# Nanobody variants against CutA

A surface crowded with charge is awkward to bind, because polar groups that give up water need new partners in return. This site on the divalent-cation tolerance protein CutA, from Candidatus Verstraetearchaeota, posed that problem: its helices, strands and loops mixed many acidic side chains with arginines, hydroxyl groups and a few aromatic rings.

Target sequence: MYAVVFITVGSKDEAHRIAHELVNKGLAACINIIGGVESVFYWQGKIETAPEHLLIVKTTKDRLDLLVKRTKELHTYSVPEIIWFTLEGGLKEYLDWIKNSTERA

Starting nanobody sequence: QVQLVESGGGLVQAGGSLRLSCAASGRTSSIIYMAWFRRAPGKEREFVAAILWSDGSTFYTDSVKGRFTISRDHAKNTVSLQMNSLRPEDTAVYYCAARRRSGPPRRGSTSWGQGTRVTVSA

A model of the two together, with the target as the first chain:
Amino acid sequence: MYAVVFITVGSKDEAHRIAHELVNKGLAACINIIGGVESVFYWQGKIETAPEHLLIVKTTKDRLDLLVKRTKELHTYSVPEIIWFTLEGGLKEYLDWIKNSTERA
Amino acid sequence: QVQLVESGGGLVQAGGSLRLSCAASGRTSSIIYMAWFRRAPGKEREFVAAILWSDGSTFYTDSVKGRFTISRDHAKNTVSLQMNSLRPEDTAVYYCAARRRSGPPRRGSTSWGQGTRVTVSA
């Protein structure tokens, strides 16, 4: 089973460090790093806005526990956004590449 | 509050070495990692190296890989940056940073030192 994971981080350098670590450890096959994210949320009775970066992570479900653990160790938020969903499908060759790329962990 | 004090900057000829130190004091229990950044004249501050506090994993920008080594002192809340094979383009003010776990989203997560100047002459 394949998964796409969304992770938000507060800075570009942290986004790069997390992305490189997850790929280097075989916990993810590929990570897109998207800047220019503006987050709007309720915090302590008011609406706040903050600039962030979004990681779009491609991996397999059997790597998720280790991926979450390592991400939390590197992440500076006390409760980071780490959410995912299972892919219903995709190009077979690409999905095969995800599986092969994450079997190294 | 975390206070960071850098030391070890100075003037050195190209090809030479310097060792920077950064001591952290205050409320240090929430530190996730410590890092070095630098700002050259007329440029933005750029990441140089980081060390993760939990397991000692290190991260480097490409231009310093193989020349710079970040390390930590197990007995103290200090990190060092050993800079070897220095080049004139390494000339910058070097800043120590401590990134701390904070509440979402980005409240007060980074403490910065005042910087230490490194000048590398040709």

All structures and outcomes here were computed rather than measured, with each effect judged from a predicted interface. A script applied mutations to the running best, initially the starting nanobody. Mutations always refer to the binder, whose variable loops are CDR1, CDR2 and CDR3, and numbering is sequential along each chain rather than by an antibody scheme.

Design 1. D55M, in the binder's CDR2, was predicted to weaken binding. It exchanged a carboxylate for a flexible, nonpolar side chain. Neither this variant nor the starting nanobody could be placed reliably on CutA, so no contacts explained the result.

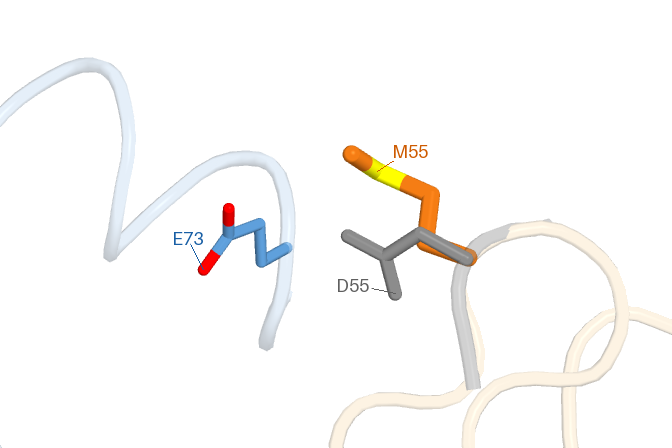
D55M near target E73, with the old binder laid onto the new pose, the old side chain in gray, the new one in orange and target residues in blue. Only one of the repeated predictions is pictured each time, with dashes for its possible hydrogen bonds; the text counts only contacts that most of the models share.

Design 2. With P105F in CDR3, the binder was predicted to underperform the running best. Phenylalanine added an aromatic ring and removed proline's restraint on the backbone, but the pose stayed uncertain, leaving the cause unknown.

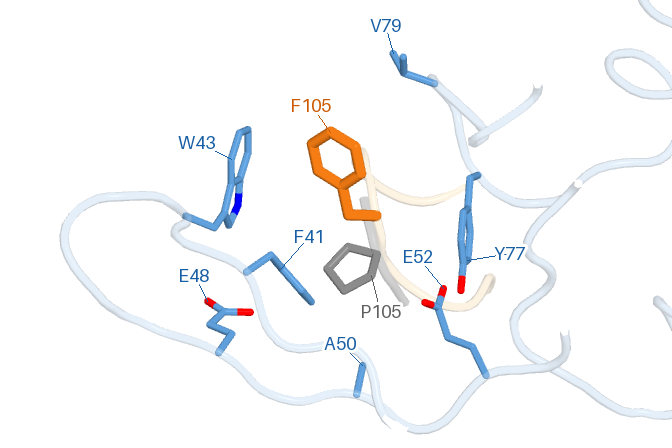
P105F among target residues including F41, W43, E52 and Y77.

Design 3. R100W, also in CDR3, reduced predicted target engagement. A bulky indole replaced a positive charge, again with no dependable pose to interpret. The starting nanobody remained the running best.

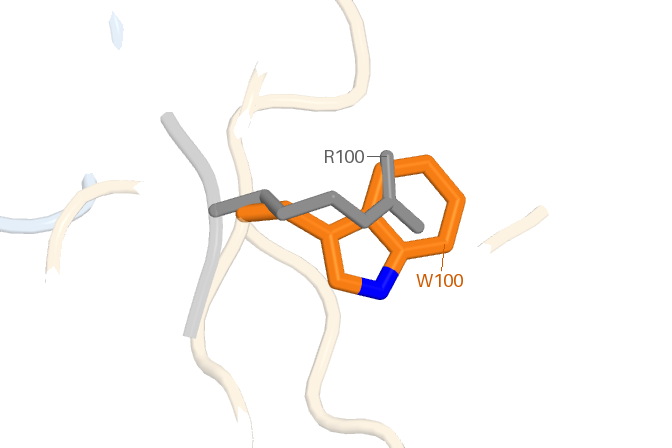
R100W, with no target residue near enough to be drawn.

Design 4. L52Y in CDR2 was predicted to favor complex formation by a large margin. The binder now took a well-defined pose, in which Y52 lay against R17 and L74 of the target's helices and hydrogen-bonded to R17 and the backbone of L74. Tyrosine probably suited this spot because it combined a flat packing surface with a hydroxyl for the polar groups nearby. This design became the running best.

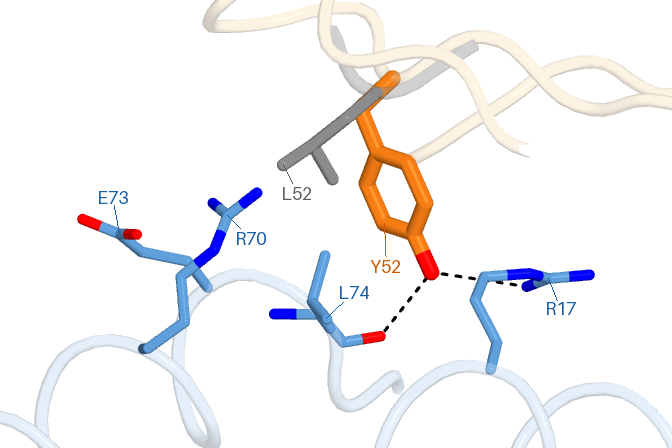
L52Y beside target R17, R70, E73 and L74.

Design 5. R99L in the binder's CDR3 weakened predicted binding. R99 had formed a salt bridge with target E14, and had both hydrogen-bonded to and rested against target T76. Leucine only grazed T76. Binder Y33 gained a hydrogen bond to target R17, but this apparently did not repay the loss of arginine's polar contacts.

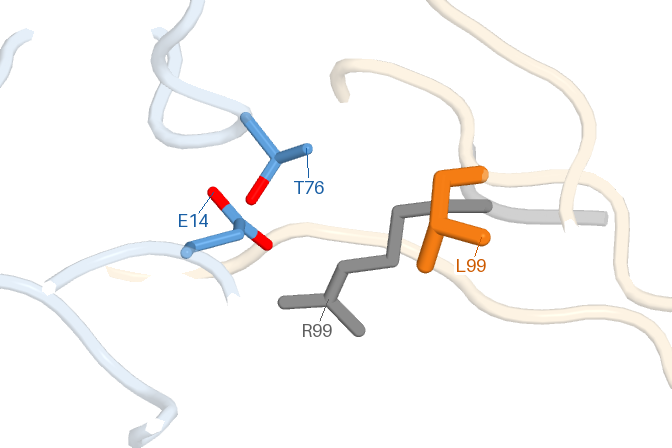
R99L beside target E14 and T76.

Design 6. With R100W, this time alongside Y52, the binder fell below the running best in the prediction. R100 had only brushed target T76, and tryptophan found no lasting partner. Elsewhere in CDR3, S102 lost its backbone pairing with target T76 and S78, P105 moved from target F41 to W43, and R106 gained salt bridges to target E52 and E81. The cost may therefore have come from rearranging the loop, which even a residue with little direct contact can do.

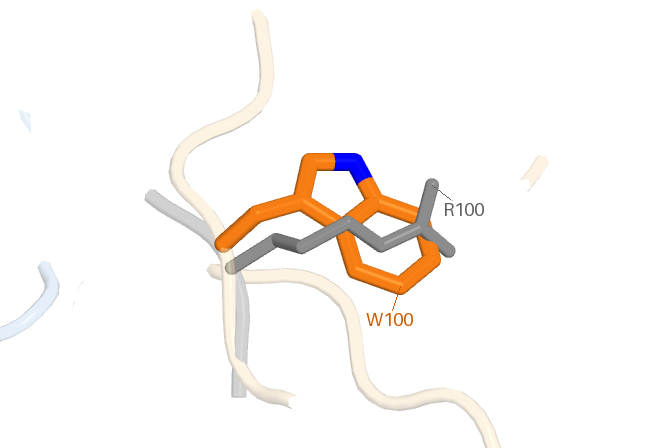
R100W, without any target residue in drawing range.

Design 7. Y52R in CDR2 sharply reduced modelled target engagement. Tyrosine's contacts with target R17 and L74 gave way to an uncertain pose. Arginine lacked the phenol group that had fitted there, and it would plausibly have been repelled by R17 as well.

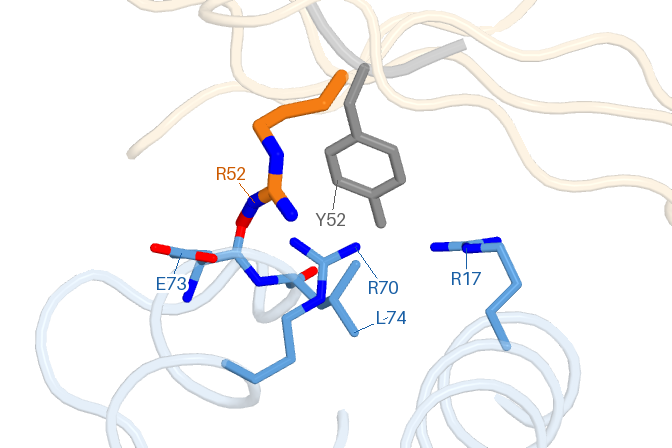
Y52R with target R17, R70, E73 and L74.

Design 8. S102P in CDR3 was predicted to strongly disfavor complex formation. The backbone of S102 had hydrogen-bonded to the backbones of target T76 and S78, whereas the variant could not be placed with confidence. Proline has no amide hydrogen to donate and restricts backbone angles, and either property could have disrupted that pairing.

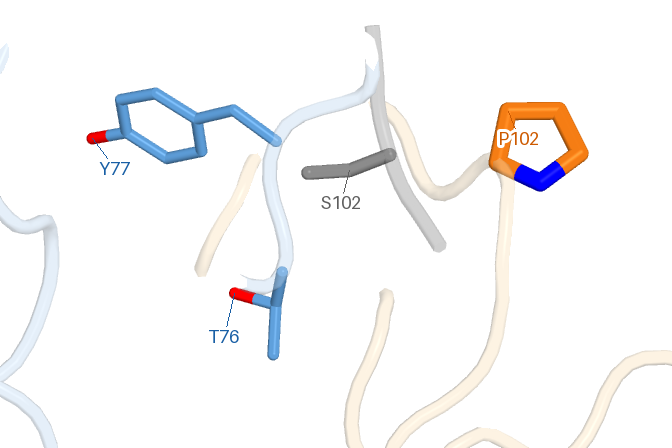
S102P near target T76 and Y77, with the variant laid onto the earlier design's pose.

Design 9. R107N in the binder's CDR3 left predicted binding about as it was. Neither arginine nor asparagine held a persistent contact with the target, consistent with the charge mattering little in this setting. The mutation was not carried forward.

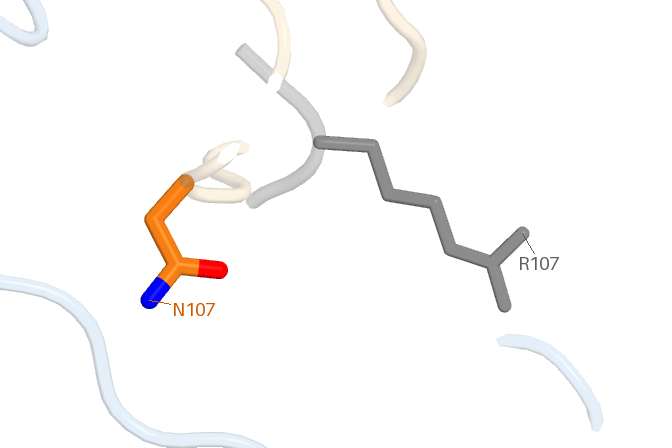
R107N, with the old binder laid onto the new pose and no target residue close enough to be drawn.

Design 10. With D55R in CDR2, the binder was predicted to underperform the running best. D55 had formed a salt bridge with target R70 while sitting near the like charge of target E73. Arginine gave up that bridge and made only glancing contact with E73, suggesting that pairing with R70 was worth more than relieving the repulsion. Binder F59 also lost its packing against target E21, and binder S102 lost a hydrogen bond to target S78.

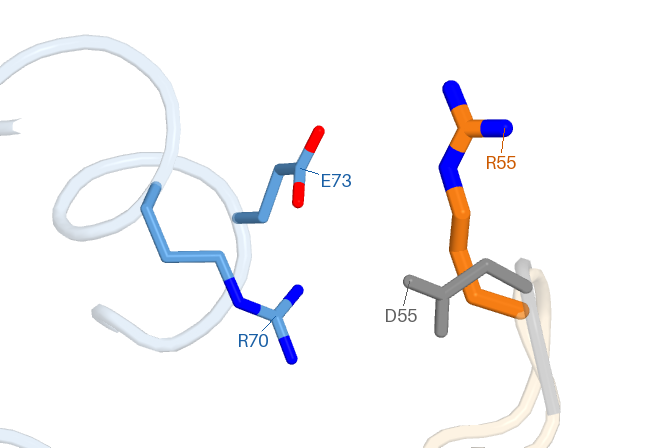
D55R beside target R70 and E73.

Design 11. Y33S in CDR1 and P104M in CDR3 together greatly reduced predicted target engagement. Y33 had hydrogen-bonded to target E14 and nestled against E14, R17 and T76, and serine kept none of this. M104 preserved proline's packing against target W43 and added a hydrogen bond from its backbone to target S78. The pose shifted, and despite some new contacts, binder Y52 no longer lay against target R17. Losing the ring of Y33 was a plausible cause, but the effects of the two mutations could not be separated.

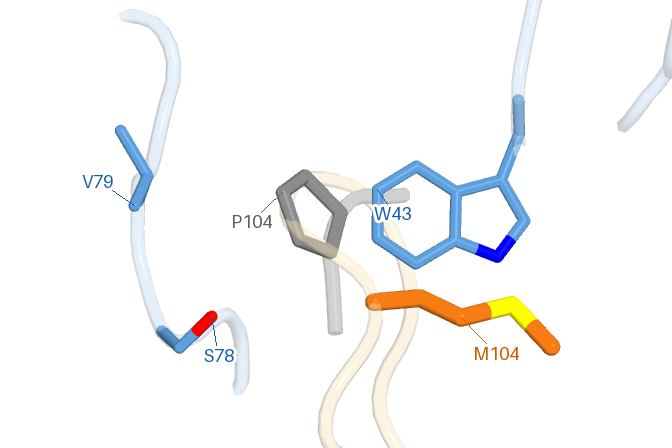
P104M with target W43, S78 and V79.

Design 12. Y33D alone strongly disfavored complex formation in the prediction. Aspartate made a salt bridge with target R17, but gave up tyrosine's broad packing and its hydrogen bond to target E14. The pose shifted again, costing binder Y52 its packing against R17 and binder S102 its backbone pairing with the target. A complementary charge apparently could not stand in for a ring that helped seat the binder.

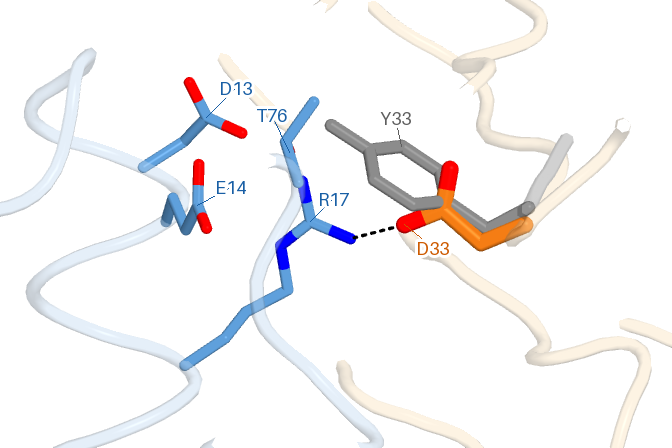
Y33D among target D13, E14, R17 and T76.

Design 13. Y52F in the binder's CDR2 was predicted to weaken binding severely. Only the hydroxyl was removed, yet the pose was no longer well defined. This pointed to the hydrogen bonds with target R17 and the L74 backbone as central to tyrosine's advantage over leucine, arginine and phenylalanine.

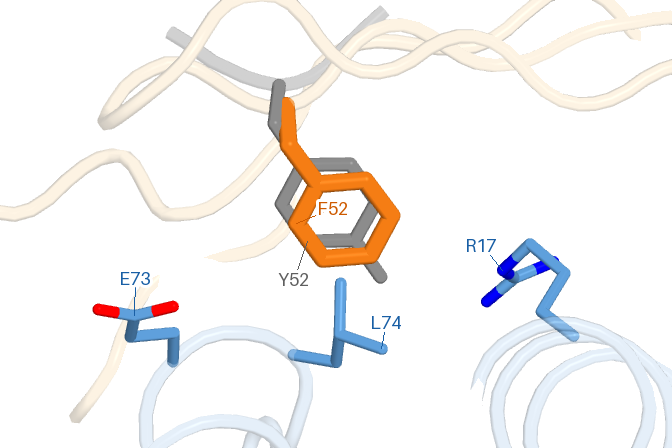
Y52F beside target R17, E73 and L74.

Design 14. With G108L in CDR3, the binder was predicted to outperform the running best. Glycine had made no lasting contact, whereas leucine reached the target loop at G10 and S11. Binder R99 now bonded to target S11 and D13, and binder Y33 gained a hydrogen bond to target R17. In CDR2, D55 was no longer close to target E73, although S57 and F59 lost contacts with target R70 and E21, respectively. The gain probably reflected both the added packing and these adjustments. G108L joined L52Y in the running best.

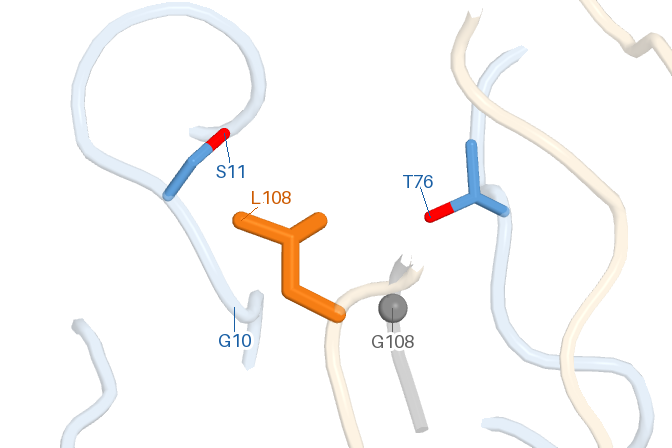
G108L with target G10, S11 and T76.

Design 15. P104R and R107H, both in CDR3, improved predicted target engagement. In the running best, R107 had by now formed a salt bridge with target E48. R104 took over that partner, giving up proline's packing against target W43, while H107 only skimmed target Y77. Binder R101 gained packing against Y77 and a hydrogen bond to the target's T76 backbone, as binder S102 lost its backbone-to-backbone bonds with T76 and S78. The loop seemed to have found a different grip, for which neither mutation could be credited alone. Both were carried forward.

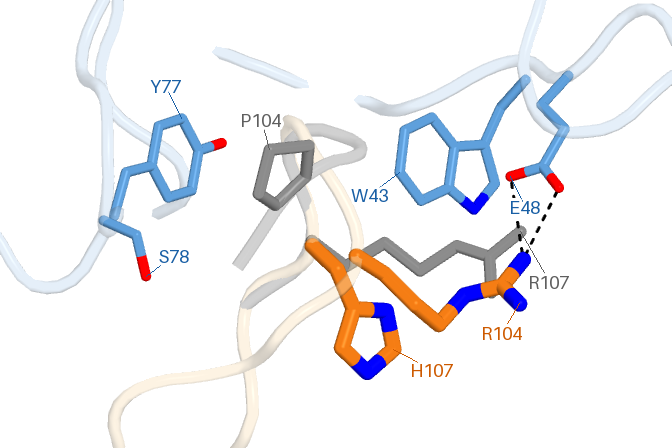
P104R and R107H with target W43, E48, Y77 and S78.

Design 16. R106E in CDR3 was predicted to disfavor complex formation by a wide margin. R106 had formed salt bridges with target E52 and E81, hydrogen-bonded to T8, and lain against F41, E52 and Y77. Such acidic and aromatic surroundings suit arginine's flat, positive guanidinium group. Glutamate probably met repulsion there, and no reliable pose remained.

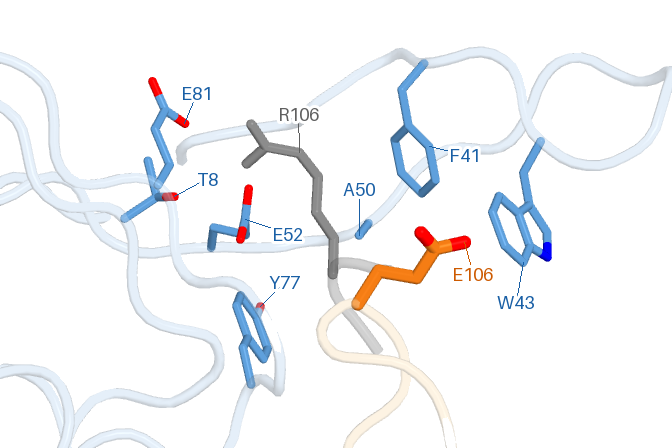
R106E laid onto the earlier design's pose, among target residues including T8, F41, E52, Y77 and E81.

Design 17. R99K in the binder's CDR3 weakened predicted binding. Lysine kept the charge but lost the hydrogen bond to target S11 and the salt bridge with D13, making only light contact with E14 and T76. Binder R101 and L108 also lost their packing against target Y77 and S11, respectively, while some earlier CDR2 contacts returned. Together with R99L, this suggested that arginine's reach and hydrogen-bonding geometry mattered beyond its charge.

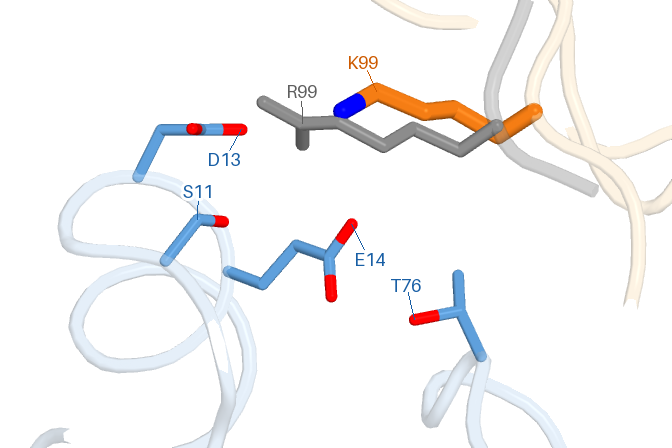
R99K beside target S11, D13, E14 and T76.

The best of the series was design 15, carrying L52Y, P104R, R107H and G108L. It ranked far above the starting nanobody, and its interface was predicted with confidence.

Final nanobody sequence: QVQLVESGGGLVQAGGSLRLSCAASGRTSSIIYMAWFRRAPGKEREFVAAIYWSDGSTFYTDSVKGRFTISRDHAKNTVSLQMNSLRPEDTAVYYCAARRRSGRPRHLSTSWGQGTRVTVSA

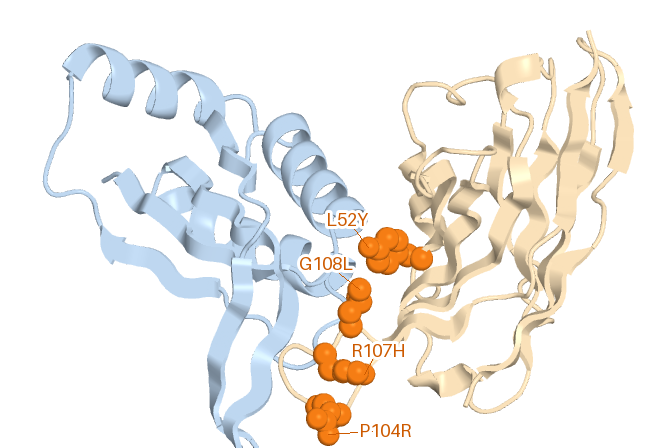
The whole final complex, with CutA in pale blue, the binder in pale orange and the side chains from L52Y, P104R, R107H and G108L as orange spheres.

Against the target's helices, the predictions favored tyrosines that both packed and hydrogen-bonded: binder Y52 at target R17 and L74, and binder Y33 at target E14 and R17. They also favored an acid at binder position 55, facing target R70. Binder F37, F47 and F59 added packing around target D13, R17 and L74, although these positions were never varied.

In CDR3, the predictions favored arginine at position 99 for target S11 and D13, arginine at 106 for target E52 and E81, and leucine over glycine at 108, beside target S11. Binder R104, facing target E48, was favored in combination with H107. Position 102 appeared to need a backbone free to hydrogen-bond with target S78, while binder P105 covered target F41 and W43.

The changes to avoid, by these predictions, were replacing either tyrosine, reversing the charge at binder position 55 or 106, and putting proline at 102 or tryptophan at 100. Even the conservative Y52F and R99K were disfavored, suggesting that this site rewarded precisely placed hydrogen bonds in addition to matching size and charge.